# Fitting a minibinder to a Saliceae transcription repressor

How does a small protein cover a greasy, mostly helical surface while accommodating the polar groups around it? This site on a Saliceae transcription repressor, possibly a single domain, mixes aromatic and aliphatic side chains with lysine, histidine and serine. An 84-residue binder meets it with its first two helices.

Target sequence: MAVSTYSHDPYMDFRRSMQEMVDARDLVDVKANWEYLHELLSSYLSLNPKSTHKFIVGAFADLLVSLLSTEMTEDGGRREEDFSSDGCGISRQCM

Starting binder: PPPKSPEEPFLIAVETILKKPNKNLKEIVIIFLKIFDKLEDAKTKEEKMKILEEAYKDMVKKYPELRKDLDKIFKKRKEWVKSQ

In silico complex, binder last:
Amino acid sequence: MAVSTYSHDPYMDFRRSMQEMVDARDLVDVKANWEYLHELLSSYLSLNPKSTHKFIVGAFADLLVSLLSTEMTEDGGRREEDFSSDGCGISRQCM
Amino acid sequence: PPPKSPEEPFLIAVETILKKPNKNLKEIVIIFLKIFDKLEDAKTKEEKMKILEEAYKDMVKKYPELRKDLDKIFKKRKEWVKSQ
């Protein structure tokens, strides 16, 4: 087995790691936690080679977008998947 | 003094936009990411200033309601480039 797991998808590695950090803090509100998020990005950049920094910034930007999309305190963030996972066929009445 | 870094102007831009009610936050964050990438690839202050001038014009055209904020953001980015 010669396949290495290093850098085969650095974006996904950073994205997943960042999500774990925000999940551990129950971070939901980007504005309220901006100082932490600022320091989080700075830490990743300082701890990783410059060649990976575009992946880090990209992952961080997608993290921010994801958090902003889920900051829906008005409806509780509940959602229903629409692809055919079983939802009792809303398209059942496809007429 | 603490080292300044190229990501600091990006973070300032994101913080500024996050304080505004804007339905296009996702698109704007992606645009700032693209500007950051271009600035990282640029080799000279002149290239970086040109990138910033073009990006400013494009963003003000697309988001005229953010002009005051974009003025502040791009002023800070230009100051960063000049201080290099």

All structures and binding effects here come from computer prediction, not laboratory measurement. Mutations are always in the binder, and each design is compared with the template, the best design so far.

## Isoleucine in place of Val29, asparagine in place of Asp37

Can I order this pair without risking binding? Yes, predicted binding improves greatly, making this the template. On helix 2, Val29 touches the target's Ala61; the larger isoleucine also reaches Leu64 and Val65. Asn37 settles against target Lys54, which aspartate only grazes. Either mutation could be responsible.

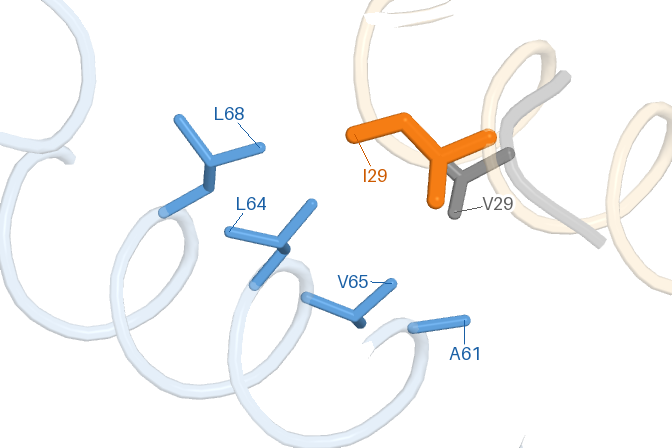
Isoleucine (orange) in place of Val29 (gray), with target Ala61, Leu64, Val65 and Leu68 (blue). The close-ups each come from a single predicted structure, whose polar contacts are dashed; a bond that most other predictions lack is treated as absent in the text.

## Threonine in place of Leu11, leucine in place of Phe36

Compared with the template, does binding improve? No, predicted binding declines sharply, and the pose changes. Helix 1's Leu11 lies against target Trp34, His38 and Leu41, whereas threonine only brushes Trp34. Leu36 loses phenylalanine's contacts with target Lys54 and Val57. Both smaller side chains probably bury less surface.

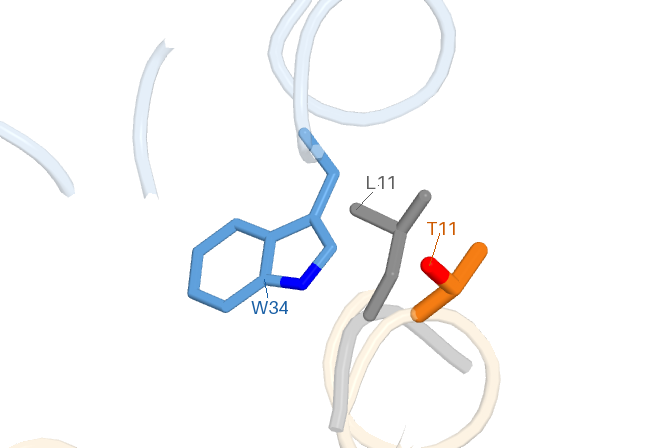
Threonine in place of Leu11 by target Trp34, with the template overlaid on the new pose.

## Leucine in place of Val14, serine in place of Glu15, histidine in place of Leu33

Is this combination favourable or unfavourable? Unfavourable, the model predicts. Positions 14 and 15 still touch target Trp34. On helix 2, His33 keeps target Val57 but trades Gly58 and Ala61 for His53. The binder shifts, and its Lys26 leaves target Val65 and Leu68 for a salt bridge with Asp62, perhaps a poor exchange.

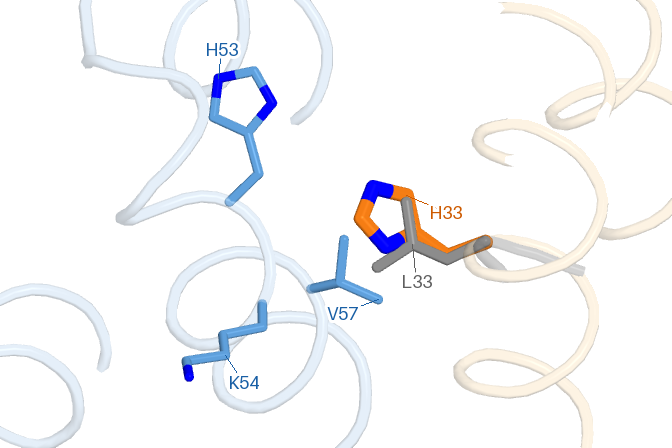
Histidine in place of Leu33 near target His53, Lys54 and Val57, with the template overlaid on the new pose.

## Arginine in place of Lys4, lysine in place of Leu11, isoleucine in place of Leu25

Does this design hold the target more tightly? Seemingly not; its predicted grip loosens drastically, with no reliable pose. Lys4, in a loop, has no steady contact, while Leu25 touches target Leu68. The likeliest culprit is Lys11, which would bring charge against target Trp34 and Leu41.

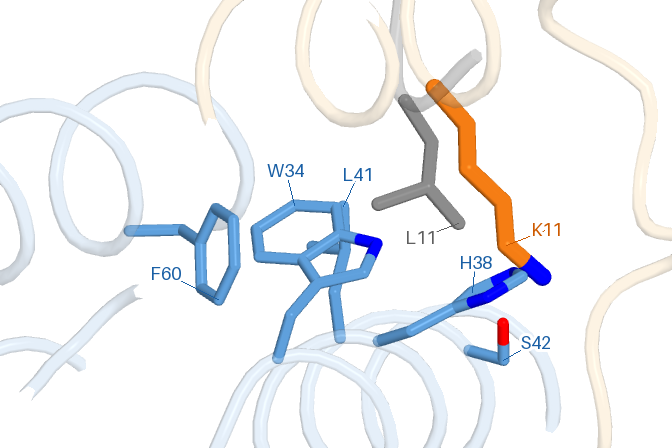
Lysine in place of Leu11, overlaid on the template's pose near target Trp34, His38 and Leu41.

## Phenylalanine in place of Leu25

Is this worth synthesizing for tighter binding? No, it is expected to bind worse. Both helix 2 side chains touch target Leu68, but the ring may unsettle its neighbours. Binder Lys26 loses target Leu68 and binder Ile30 loses target Val65, although helix 1 gains some packing.

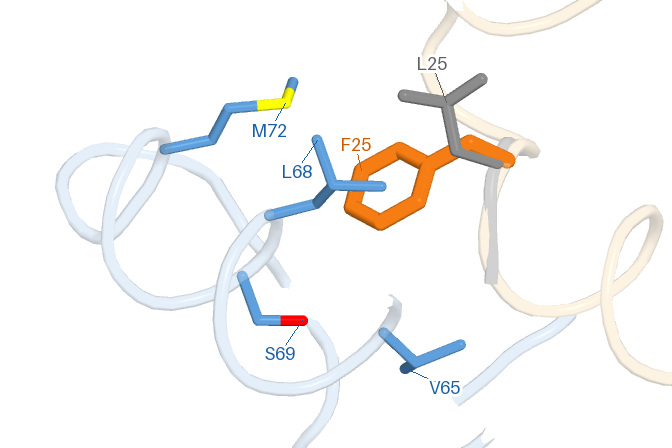
Phenylalanine in place of Leu25 near target Val65 and Leu68, with the template overlaid on the new pose.

## Tyrosine in place of Phe36

Can I order this without losing binding? Yes, predicted binding improves, and this becomes the template. Both rings rest on target Lys54 and Val57, and binder Leu11 now reaches target Phe60. The hydroxyl may suit this partly polar edge, though no new hydrogen bond appears.

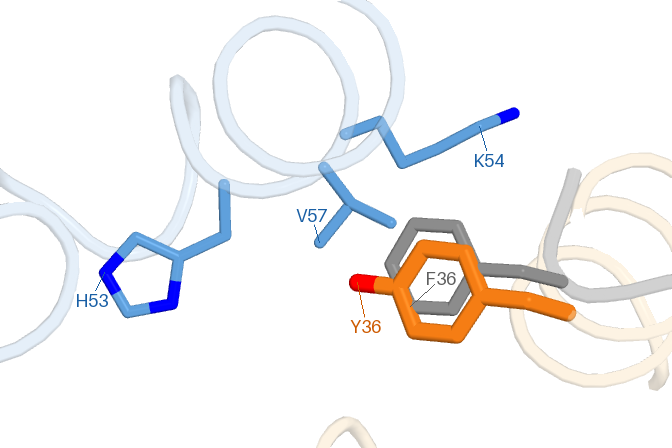
Tyrosine in place of Phe36, with target His53, Lys54 and Val57.

## Phenylalanine in place of Lys26

Is binding better than the template's? No, predicted binding collapses, and the model cannot place the binder confidently. Lys26, on helix 2, lies along target Val65 and Leu68 and hydrogen-bonds to Ser69. A rigid ring lacks that donor and may fit poorly.

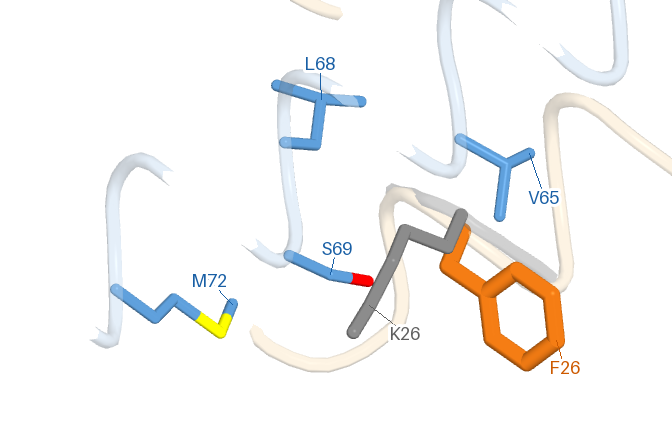
Phenylalanine in place of Lys26, overlaid on the template's pose near target Val65, Leu68 and Ser69.

## Leucine in place of Glu8, aspartate in place of Leu18

Do these helix 1 mutations help or hurt? They are predicted to hurt badly, and the pose changes. Position 8 makes only glancing contact either way. Leu18 nestles against target Val30, Lys31 and Trp34, with a backbone hydrogen bond to Lys31; aspartate meets Leu68 instead. A carboxylate probably suits that greasy corner poorly.

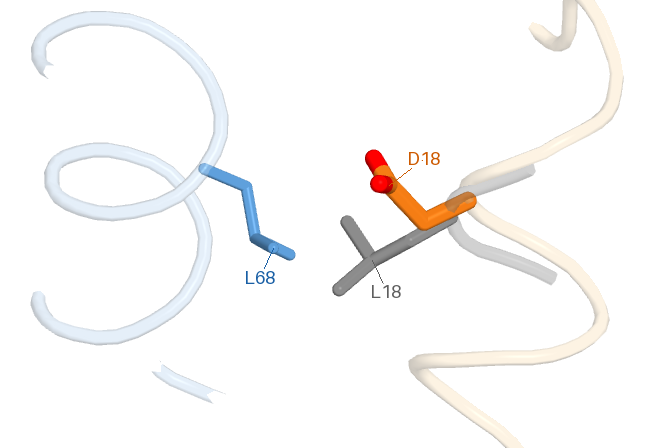
Aspartate in place of Leu18 by target Leu68, with the template overlaid on the new pose.

## Glutamate in place of Ile29, phenylalanine in place of Tyr36

Does this design grip more tightly? Seemingly not; predicted binding is far weaker, without a dependable pose. Phe36 is compatible with docking in earlier designs, so suspicion falls on Glu29, which would bury charge where isoleucine meets target Ala61 and Val65.

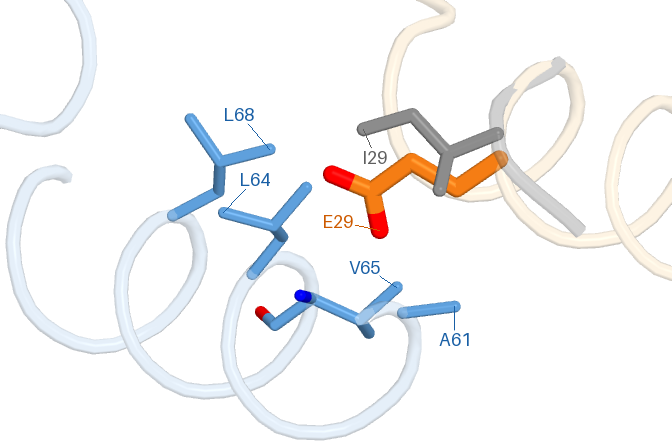
Glutamate in place of Ile29, overlaid on the template's pose near target Ala61, Leu64 and Val65.

## Methionine in place of Lys26, leucine in place of Ile29

Is this pair worth making? No, it is predicted to bind far worse, and its placement is uncertain. Methionine cannot reproduce lysine's hydrogen bond to target Ser69, while leucine's different branching may fit Ala61 and Val65 less well.

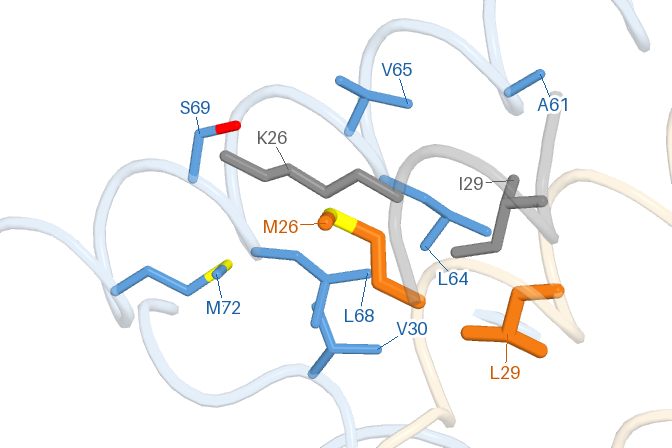
Methionine in place of Lys26 and leucine in place of Ile29, near target Ala61, Val65, Leu68 and Ser69.

## Alanine in place of Lys26, valine in place of Ile29, phenylalanine in place of Tyr36

Can I order these without sacrificing binding? No, predicted binding drops. All three positions keep their packing partners, and Val29 adds target Leu64. However, the hydrogen bond to target Ser69 disappears, as does binder Leu11's contact with target Phe60. Either loss may contribute.

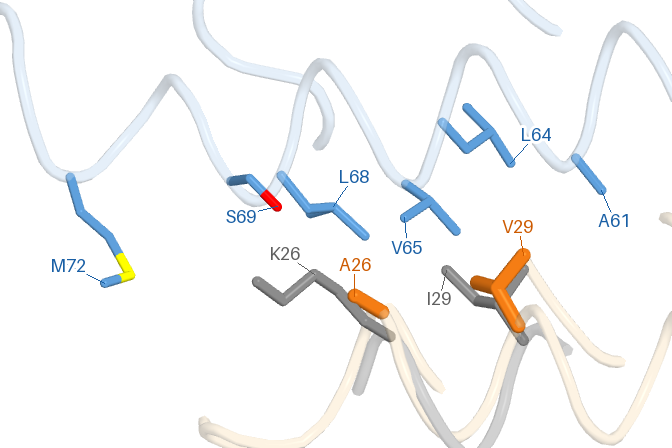
Alanine in place of Lys26 and valine in place of Ile29, near target Ala61, Leu64, Val65 and Leu68.

## Isoleucine in place of Phe10, lysine in place of Glu40

Does this improve on the template? No, computed binding falls steeply, and no convincing pose emerges. Isoleucine removes a helix 1 ring from target Val57. On helix 2, Lys40 reverses the charge beside target Lys54, possibly causing repulsion.

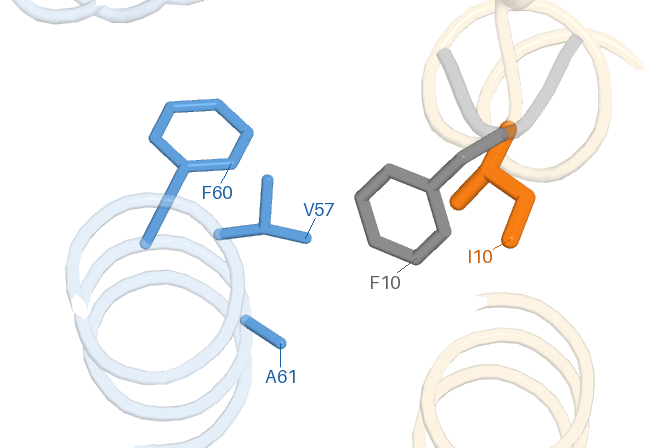
Isoleucine in place of Phe10, overlaid on the template's pose near target Val57, Phe60 and Ala61.

## Isoleucine in place of Val14, serine in place of Lys26, arginine in place of Tyr36

Is this trio favourable or unfavourable? Strongly unfavourable in the prediction, with docking unresolved. Ile14 adds bulk beside target Trp34, Ser26 probably cannot span Val65 to Ser69, and Arg36 brings positive charge toward Lys54. Their effects cannot be separated.

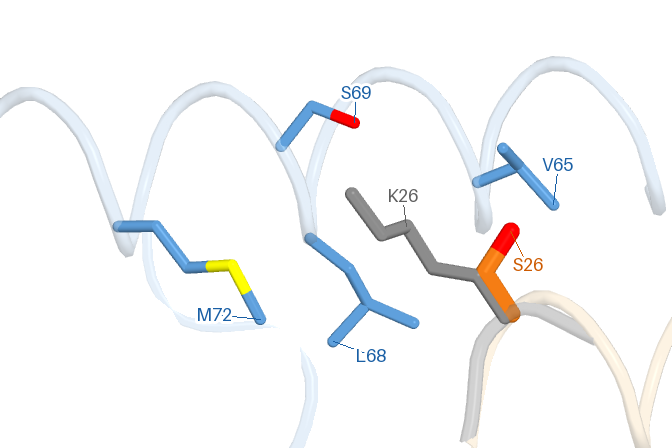
Serine in place of Lys26, overlaid on the template's pose near target Val65, Leu68 and Ser69.

## Leucine in place of Val14, asparagine in place of Leu33, methionine in place of Glu40

Does this design hold on more tightly? Seemingly yes; its predicted grip strengthens, making it the template. Leu14 reaches beyond target Trp34 to Phe60 and Leu64. Asn33 keeps only Ala61, giving up Val57 and Gly58, and Met40 touches Lys54 as glutamate does. These mixed changes single out no cause.

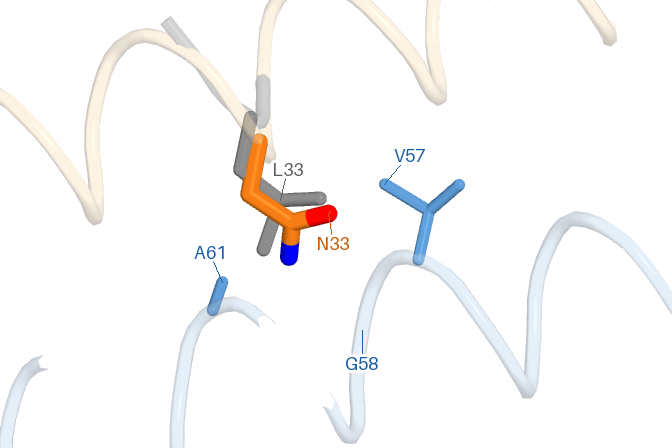
Asparagine in place of Leu33, with target Val57, Gly58 and Ala61.

## Tyrosine in place of Leu14

Is this worth synthesizing? No, it is expected to bind much worse. Tyrosine touches the same target residues, Trp34, Phe60 and Leu64, but binder Phe10, Ile30 and Asn37 each lose a contact. The large, polar-tipped ring may wedge the surfaces apart.

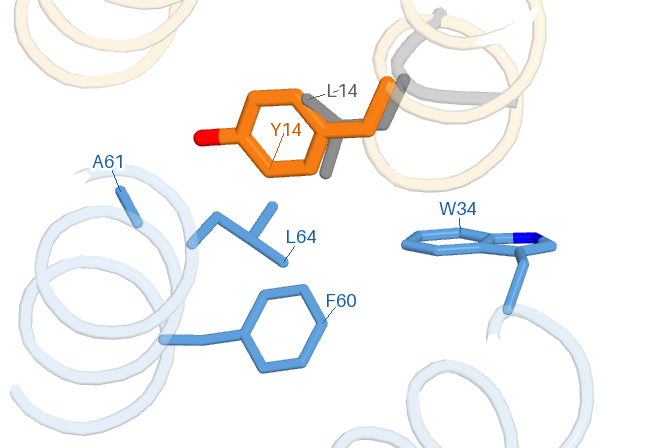
Tyrosine in place of Leu14, with target Trp34, Phe60 and Leu64.

## Serine in place of Glu15, phenylalanine in place of Tyr36, isoleucine in place of Met49

Can I order these without weakening binding? No, predicted binding declines, even though Ser15 hydrogen-bonds to target Trp34, which glutamate merely rests against. Phe36 keeps target Lys54 and Val57, and position 49, on helix 3, stays off the interface. The contacts leave the decline unexplained, though it fits the earlier preference for Tyr36.

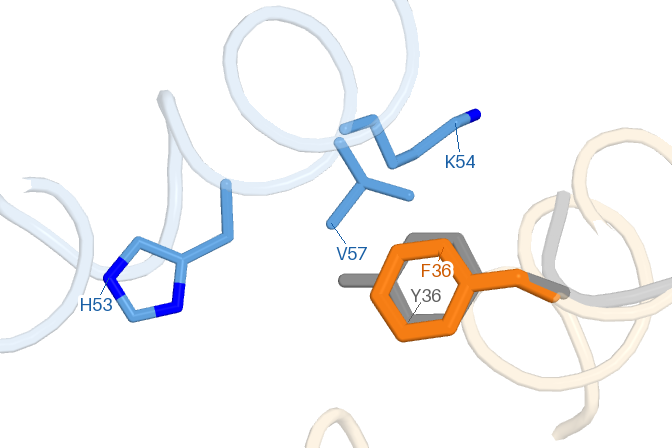
Phenylalanine in place of Tyr36, with target His53, Lys54 and Val57.

## Valine in place of Leu14, isoleucine in place of Lys78

Is binding better than the template's? Yes, predicted binding improves, and this becomes the template. Val14 keeps target Trp34 but relinquishes Phe60 and Leu64, while binder Phe10 gains Phe60, perhaps using the freed space. Position 78, on helix 4, has no steady target contact either way, but could act indirectly.

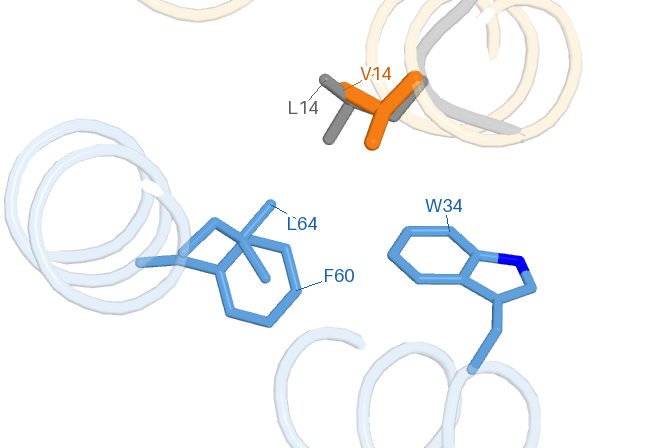
Valine in place of Leu14, with target Trp34, Phe60 and Leu64.

## Asparagine in place of Glu7, threonine in place of Asp41

Is this pair favourable or unfavourable? Very unfavourable, according to the model, which finds no trustworthy pose. Helix 1's Glu7 leans on target Leu45, and helix 2's Asp41 forms a salt bridge with target Lys54. Removing both negative charges eliminates that bridge and may weaken attraction to this edge.

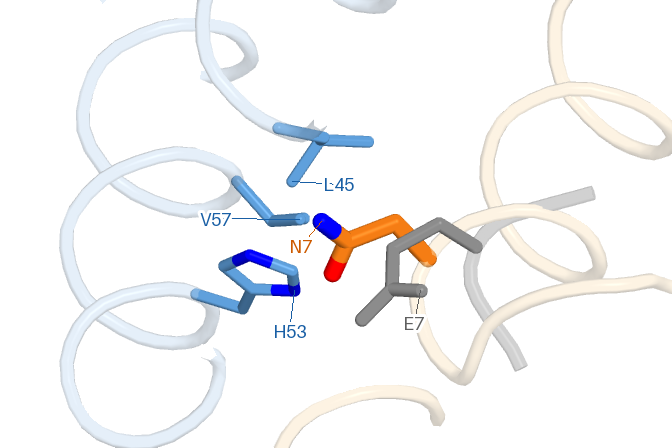
Asparagine in place of Glu7, overlaid on the template's pose near target Leu45, His53 and Val57.

## What this target wants

The best design carries Ile29, Asn33, Tyr36, Asn37, Met40 and Ile78, with Val14 restored. It has a confidently modelled interface and far better predicted binding than the start.

Final binder: PPPKSPEEPFLIAVETILKKPNKNLKEIIIIFNKIYNKLMDAKTKEEKMKILEEAYKDMVKKYPELRKDLDKIFKKRIEWVKSQ

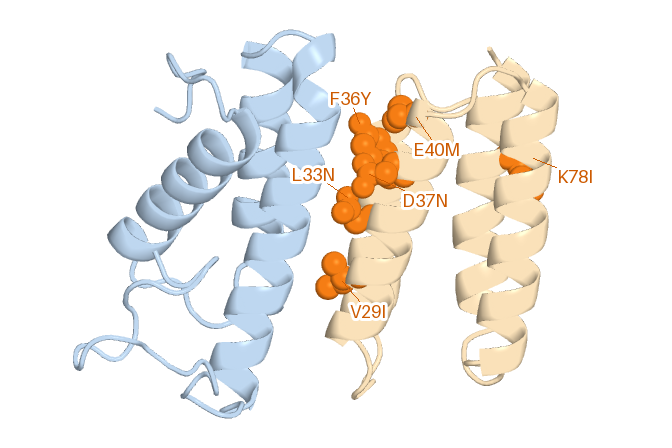
The final complex, with the target pale blue, the binder pale orange and side chains differing from the start as orange spheres.

On binder helix 1, the predictions favor nonpolar Phe10, Leu11 and Leu18 across target Val30, Trp34, Leu41, Val57 and Phe60, with compact valine or leucine at 14. On helix 2, they favor Leu25 against target Leu68, Lys26 for both packing and hydrogen bonding to target Ser69, and Ile29 over target Ala61, Leu64 and Val65. Target Lys54 is best served by the binder's aromatic Tyr36, neutral Asn37 and Met40, and acidic Asp41.

The predictions argue against aromatic rings at binder positions 14, 25 and 26. Less certainly, because these mutations come in groups, they discourage charge at 11, 18 and 29, positive charge at 36 and 40, and removing Glu7 and Asp41 together.